Client: Which surface of the target does the binder cover?

Consultant: The target is a HicA family addiction module toxin from a Chloroflexota bacterium. An antibody Fv covers one helix, the neighbouring loops and strand, and the acidic C-terminal tail. All structures and binding effects here are computed, and none is measured.

Client: The target sequence is: MLISEARAVAKRDNRVDAMRRNPSSVRFDDLCRLLEDHGFTMRPHSGGSHRVFRHPQLADNLSIPERRPAVRAVYVKKALRAIDAIEEE

The starting heavy (HC) and light (LC) variable domains, each numbered sequentially, are: VH: QVQLQQSGAELVRPGTSVKVSCKASGYTFTKNSIQWIKQRPGQGLEWIGVIYPGTGSTDYNANFKGKATLTADKSSSIVYMQLSSLTSDDSAVYFCARLSYDYGYALAYWGQGTTLTVSS VL: DVVMTQTPLSLPVSLGDQASISCSSSQSLQQFSGNNWLHWYLQKPGQSPKLLIYKASNRASGVPDRFSGSGSGTYFTLKISRVEAEDLGVYFCSQNGYFPGTFGGGTKLEIK

Here is the predicted structure of the unmutated complex.
């Protein structure tokens, strides 16, 4: 039983669940790391306040404004919906 | 086991169009993107674009917008790349390729290449 | 676009030599995860490219341990400890951390 649960958890990304529960407290760097780990790529030359991400499965870009201490919840939710929409084997 | 089989060499005239195919097997076709890469002698490798066959979503290198069009046929597991308004600059070997999640999303699976010669 | 610059363009060697190929990028390939999104390929004559090294330093399955990758940020190196005949061909670095993905210009490893 424990081995089965460990394998099921290994497929799931616990960061997604945590951010979904509390989207108003997500740091910019942590959200960007999550997107990177899920196969999103960035637009180069990001001197501005935004990071623009693409994923080959998605038609729309994902633009995440940098904000401290946390990204506004609407953008966190948008990023999580983008992750939910992609399929990885 | 993943295999990408490309269509054969093409000899075409300038100003025409050509359609190159890439037949995929050994994985779930609709759940993995196919990318296309151009190789001219002495100019290295250029990324052309990507198609996700599940939705038909595409993205292109700006250098190939208006030149290349990617489509997919889900029933046959074939992606197509159409190149339009051909010139001698389009003479190259064209590869289809698929990424691997396990290898950092790097292009781990490549077709054998399709040679295109555009001559007057 | 992120520019990838390889040196040298041609690397003549004798069999058994150590070979070293460099790749630099116009932006850091080390991103928020700490991963370096830099990969190495070998294209033997008449063949398609084959992945050798992913994320700067990890060998792909079936790649001999005489191949090693290193580097971080904007500068990366591929080393071959003892060149064999099967190692001859053109080596490319590439990045997939930024869109569009881009490739280095290639390094031809050839016999003196």

That is our baseline. What happens with LC W37Y and LC F99R together?

Consultant: The design is predicted to bind much more weakly. In the baseline, LC W37 hydrogen-bonds to target E36, while LC F99 rests against target R43 and R54. An arginine there could be repelled, but the variant has no reliable placement, and the two changes cannot be separated.

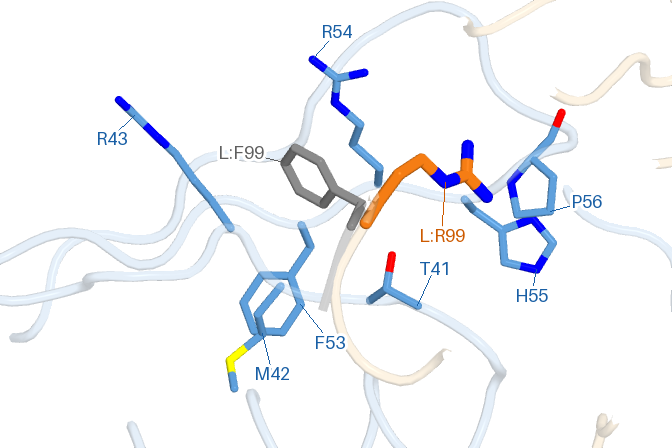
LC F99R overlaid on the baseline pose near target M42, R43 and R54, with the old side chain gray, the new one orange and target residues blue. Dashes in these pictures mark polar contacts in a single prediction; the text goes by what most predictions agree on, which may be fewer bonds.

Client: And LC F32M with LC W37F?

Consultant: Predicted affinity decreases sharply. LC F32 lies against target F28, D29, C32, R33 and M42. Methionine lacks its flat ring, and phenylalanine at LC 37 cannot hydrogen-bond to target E36. Either could matter, though the modelled complex is too uncertain to tell.

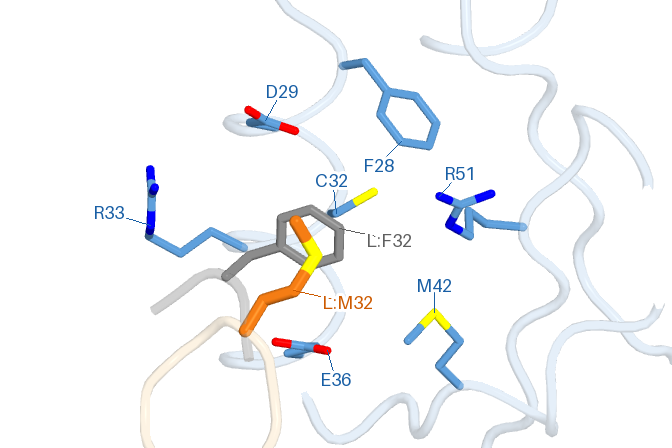
LC F32M beside target F28, C32, R33 and M42.

Client: What about HC T28S plus LC Y98R?

Consultant: The pair is predicted to be deleterious. HC 28 only grazes target E89 with either residue. LC Y98 covered target M42, R43 and P44, whereas arginine finds no lasting partner, and the binder shifts. I suspect the lost ring, without proof from this pair.

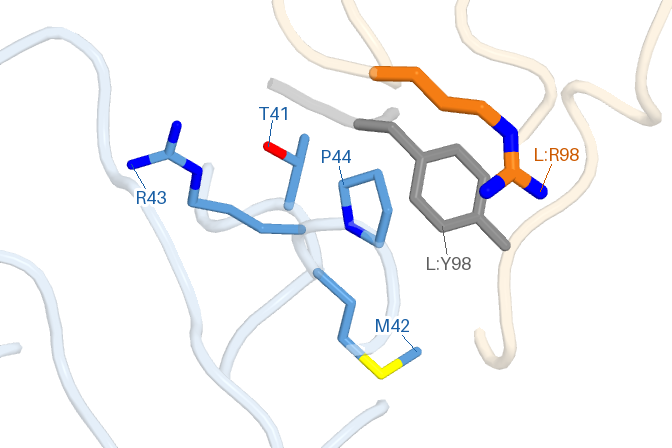
LC Y98R beside target M42, R43 and P44.

Client: How does LC N96D fare?

Consultant: It is predicted to bind more weakly. Both side chains just brush target T41, so direct contacts explain little. The binder moves, gaining contacts with target H55 and P56 but losing others at D37, F28 and E89. The added charge may disturb the binder's own loop.

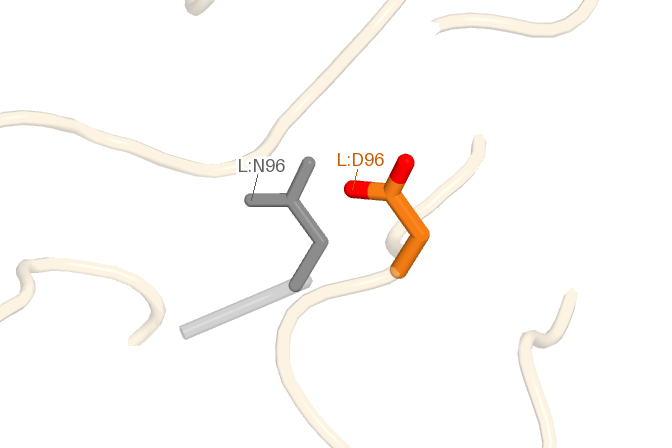
LC N96D, with no target residue near enough to be drawn.

Client: Suppose we combine HC Y27E and HC Y52D?

Consultant: Predicted affinity drops steeply. HC Y27 was at the fringe of target E89, and HC Y52 leaned on target Q57. No dependable complex emerges. Adding acids near an acidic tail may be unfavorable, as may removing the rings.

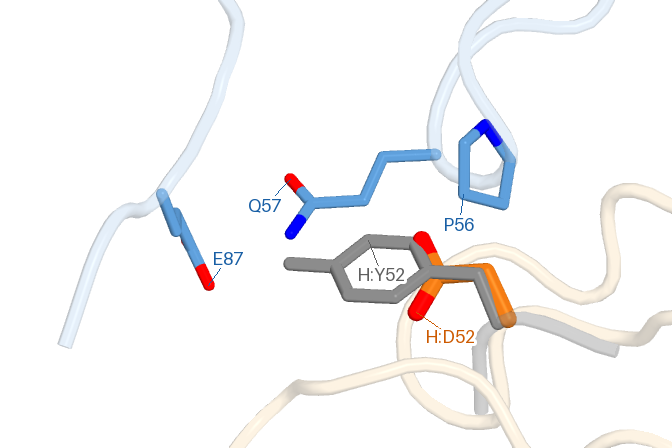
HC Y52D near target P56, Q57 and E87.

Client: What does LC Y98I do?

Consultant: This change is predicted to be strongly deleterious. Isoleucine hardly reaches target T41 and M42, giving up tyrosine's coverage of R43 and P44. The hydrogen bonds from LC S33 to target E36 and LC G97 to target M42 also go. Hydrophobicity alone seems insufficient here.

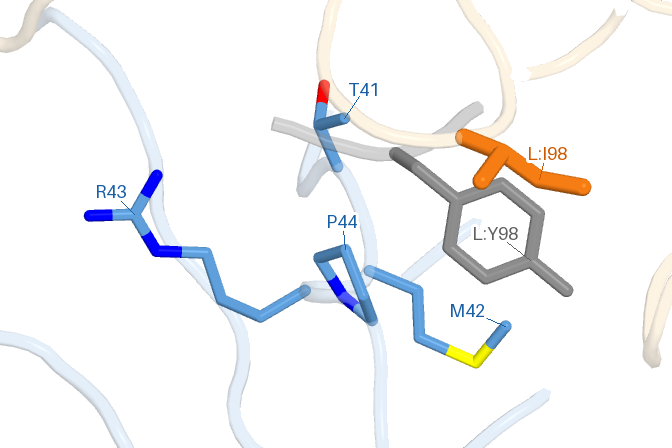
LC Y98I beside target T41, M42, R43 and P44.

Client: And LC F32K?

Consultant: The design is predicted to bind far more weakly, with no trustworthy placement. Although target D29 and E36 are nearby, a flexible charged chain probably cannot replace a ring lying across target C32, M42 and the stem of R33.

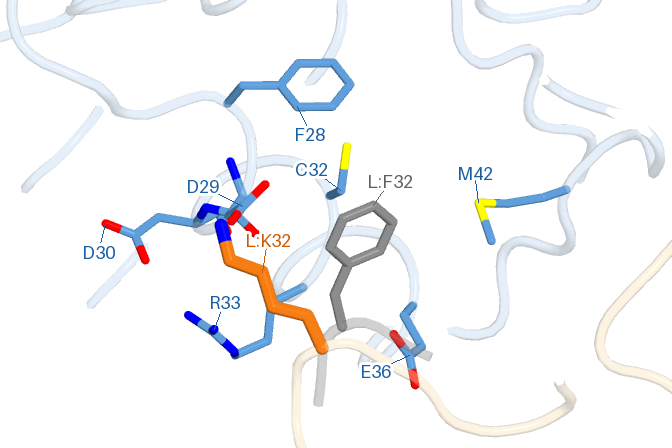
LC F32K overlaid on the baseline pose near target D29, C32, R33 and E36.

Client: What comes of HC S33D?

Consultant: Predicted affinity decreases. Serine scarcely met target P56, and aspartate sits against it. More contact need not help: proline offers a carboxylate no partner, so the charge may lose water without compensation.

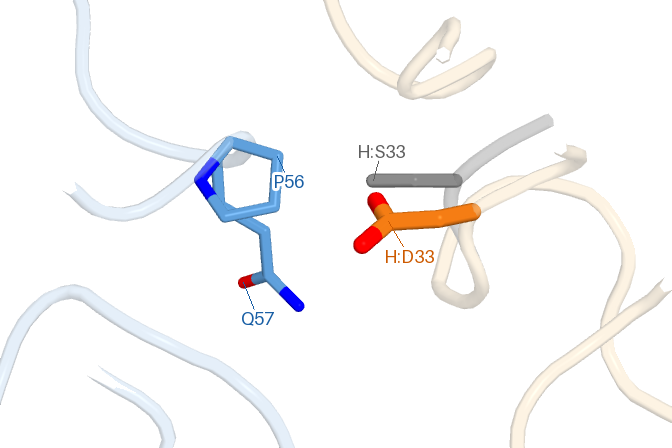
HC S33D beside target P56 and Q57.

Client: How about LC Y98R alone?

Consultant: It is predicted to bind much more weakly. Arginine only skims target T41 and M42, and the binder shifts, gaining hydrogen bonds to target R54 and P56 while losing one to D37. Losing the ring again looks costly. The contacts don't explain why the decline was smaller alongside HC T28S.

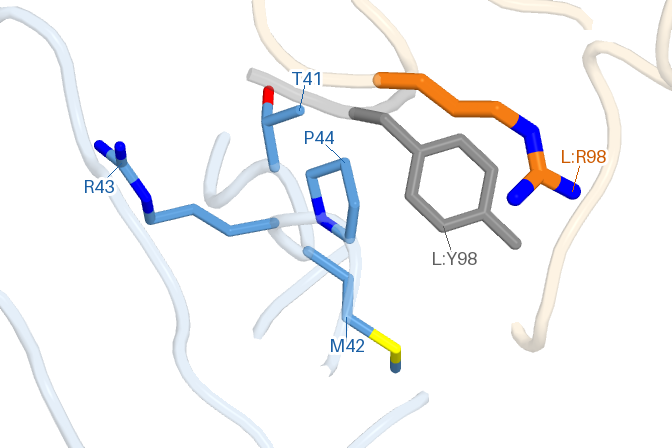
LC Y98R near target T41, M42, R43 and P44.

Client: And LC W37Y alone?

Consultant: That is predicted to be deleterious. Tyrosine keeps both the hydrogen bond and the close contact with target E36, but the binder moves and HC loses contacts with target D37, E87 and E88. Tryptophan's shape may help set the binding angle.

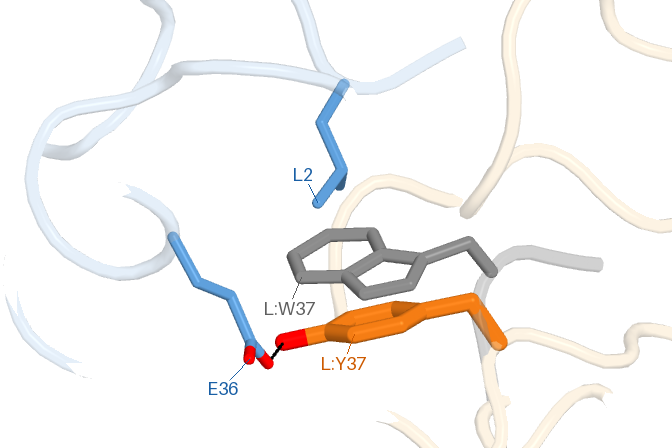
LC W37Y beside target E36 and L2.

Client: What about HC D59I with LC F99W?

Consultant: Together they are predicted to be neutral, so the baseline stays. HC 59 trades a salt bridge with target R54 for nonpolar contact. Tryptophan at LC 99 keeps the backbone hydrogen bond to target M42 and lies against M42 and R54. Both changes may be tolerated, or their effects may cancel.

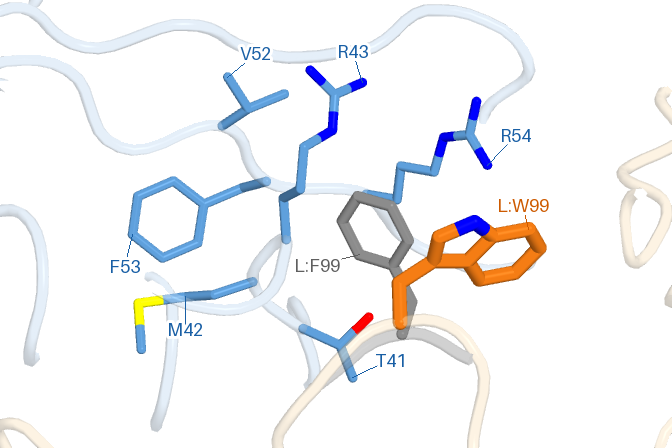
LC F99W beside target M42, R43 and R54.

Client: What follows from HC N32Q and HC Y52Q?

Consultant: This design is predicted to bind more tightly and becomes the baseline. HC Q32 loses asparagine's hydrogen bond to target E89, while HC Q52 keeps the contact with target Q57. New hydrogen bonds join HC S33 to the target P56 backbone and HC Y101 to target Q57. The binder may settle better against this loop, though neither change can take sole credit.

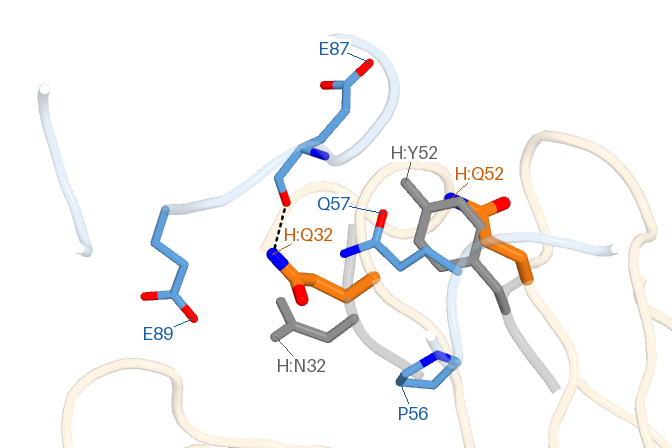
HC N32Q and HC Y52Q near target P56, Q57, E87 and E89.

Client: How does LC Y98I behave on this baseline?

Consultant: Predicted affinity falls markedly. Tyrosine's contact with target M42 and P44 dwindles to a light touch at T41 and M42, and LC Q27 loses target P44 and H45. The ring probably supports its neighbours' contacts too.

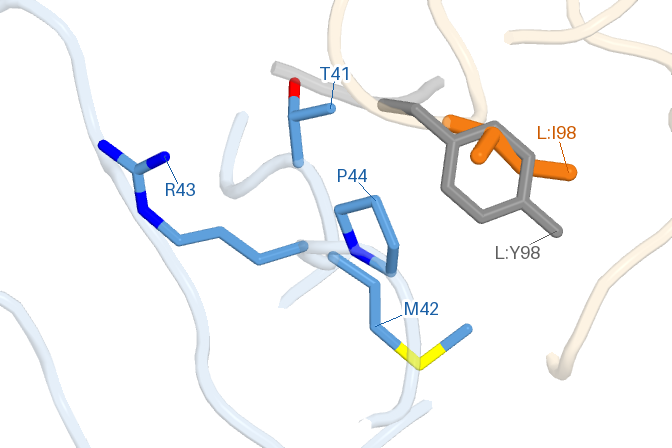
LC Y98I near target M42 and P44.

Client: And HC Y105R?

Consultant: The change is predicted to be beneficial and joins the baseline. Tyrosine hydrogen-bonded to the target D37 backbone and rested on D37, H38 and G39. Arginine bonds to the backbone of both E36 and D37. Exposed carbonyls at a helix end plausibly suit its positive guanidinium group, outweighing the contacts HC Y101 loses with target Q57 and E88.

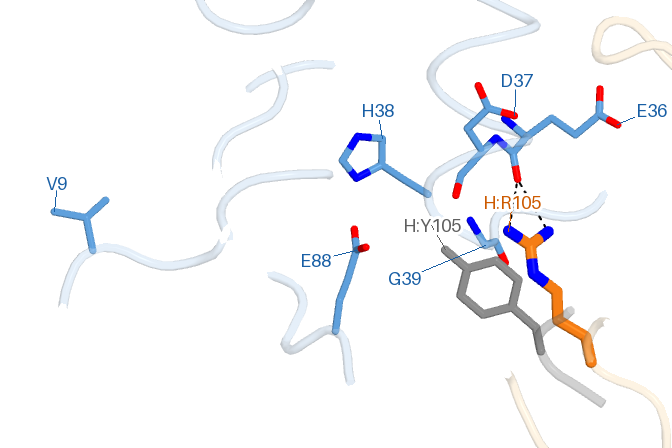
HC Y105R beside target E36, D37, H38 and G39.

Client: What does LC F99R do by itself?

Consultant: It is predicted to bind far more weakly. The backbone hydrogen bond to target M42 survives, but of phenylalanine's side-chain contacts with target T41, M42, R43 and R54, only R54 remains. A positive charge between those arginines is probably unwelcome.

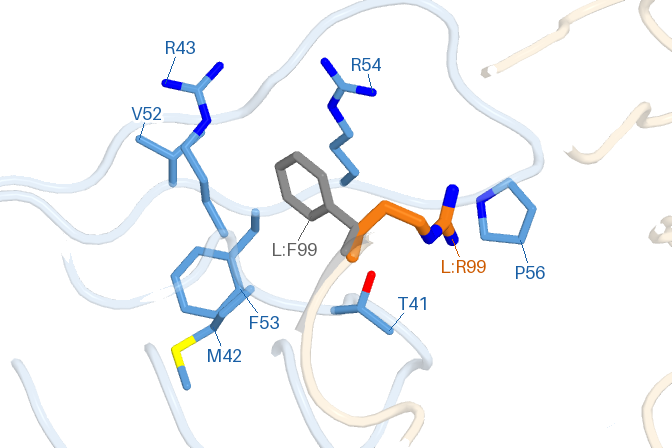
LC F99R among target T41, M42, R43 and R54.

Client: What about HC R105G?

Consultant: Predicted affinity decreases greatly. Glycine has no side chain to reach the target E36 and D37 backbone, and the binder shifts. That suggests arginine anchors the loop, although glycine's flexibility could add to the cost.

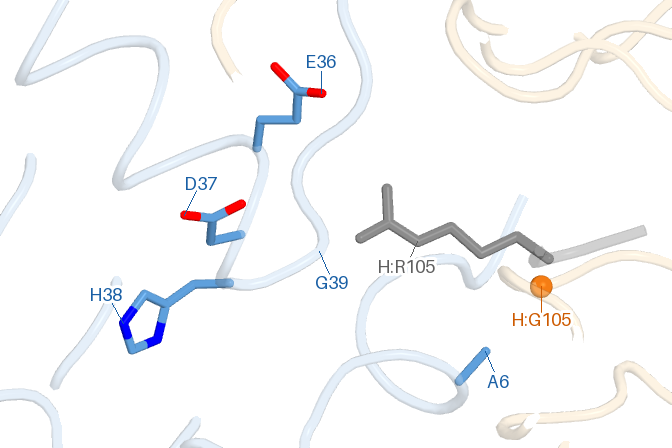
HC R105G near target E36, D37 and G39.

Client: And HC R105K?

Consultant: The design is predicted to bind more weakly. Lysine keeps the charge but loses the backbone hydrogen bonds, hovering near target E36, G39, F40 and T41. Arginine's spread of hydrogen-bond donors seems to matter beyond charge.

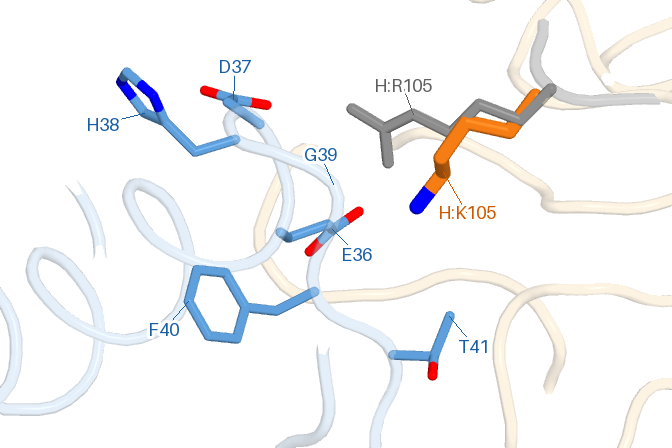
HC R105K near target E36, G39, F40 and T41.

Client: How do HC Y101K and LC N96I fare together?

Consultant: They are predicted to be strongly deleterious. HC Y101 only grazed target H55 and E89, and lysine gains a salt bridge to target E88. LC 96 stays at the edge of target T41. These contacts don't explain the decline; either change might upset the binder's own loops.

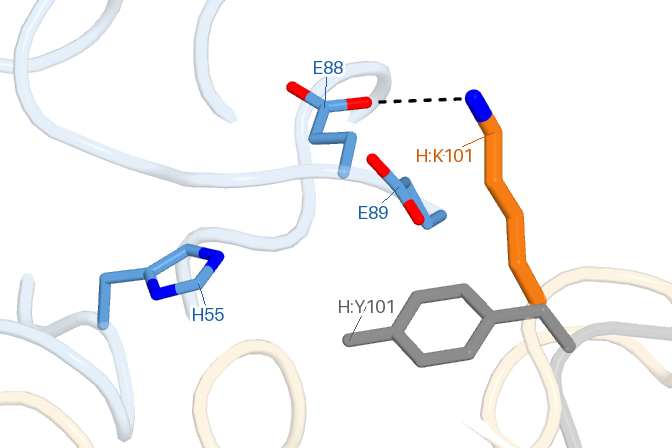
HC Y101K near target H55, E88 and E89.

Client: Which design comes out best overall?

Consultant: The one carrying HC N32Q, HC Y52Q and HC Y105R, which is predicted to bind much more tightly than the start. Its modelled interface is confident, and there HC Q32 does hydrogen-bond to target E89.

Its sequences are: VH: QVQLQQSGAELVRPGTSVKVSCKASGYTFTKQSIQWIKQRPGQGLEWIGVIQPGTGSTDYNANFKGKATLTADKSSSIVYMQLSSLTSDDSAVYFCARLSYDYGRALAYWGQGTTLTVSS VL: DVVMTQTPLSLPVSLGDQASISCSSSQSLQQFSGNNWLHWYLQKPGQSPKLLIYKASNRASGVPDRFSGSGSGTYFTLKISRVEAEDLGVYFCSQNGYFPGTFGGGTKLEIK

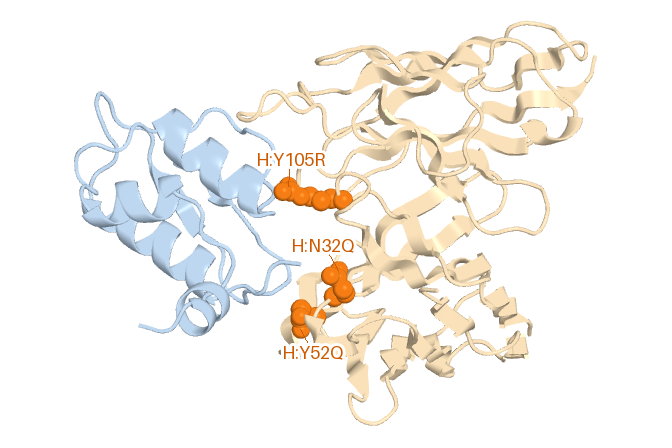
The whole final complex, with the target pale blue, the binder pale orange and the changed side chains as orange spheres.

Client: So what does this target want from a binder?

Consultant: The predictions favor an aromatic core from LC: F32 against target C32, R33 and M42, Y98 across M42 and P44, and F99 beside R43 and R54, where tryptophan may also fit. They favor keeping LC W37 and S33 at target E36, and the backbone pairing of LC G97 and F99 with target M42.

On HC, they favor arginine at 105 for the carbonyls of target E36 and D37, and the glutamine pair at 32 and 52 near target E89 and Q57. They argue against positive charges in place of the LC rings, isoleucine at LC 98, aspartate at HC 33 or LC 96, and lysine or glycine at HC 105. An added contact, even a salt bridge, does not by itself ensure higher predicted affinity.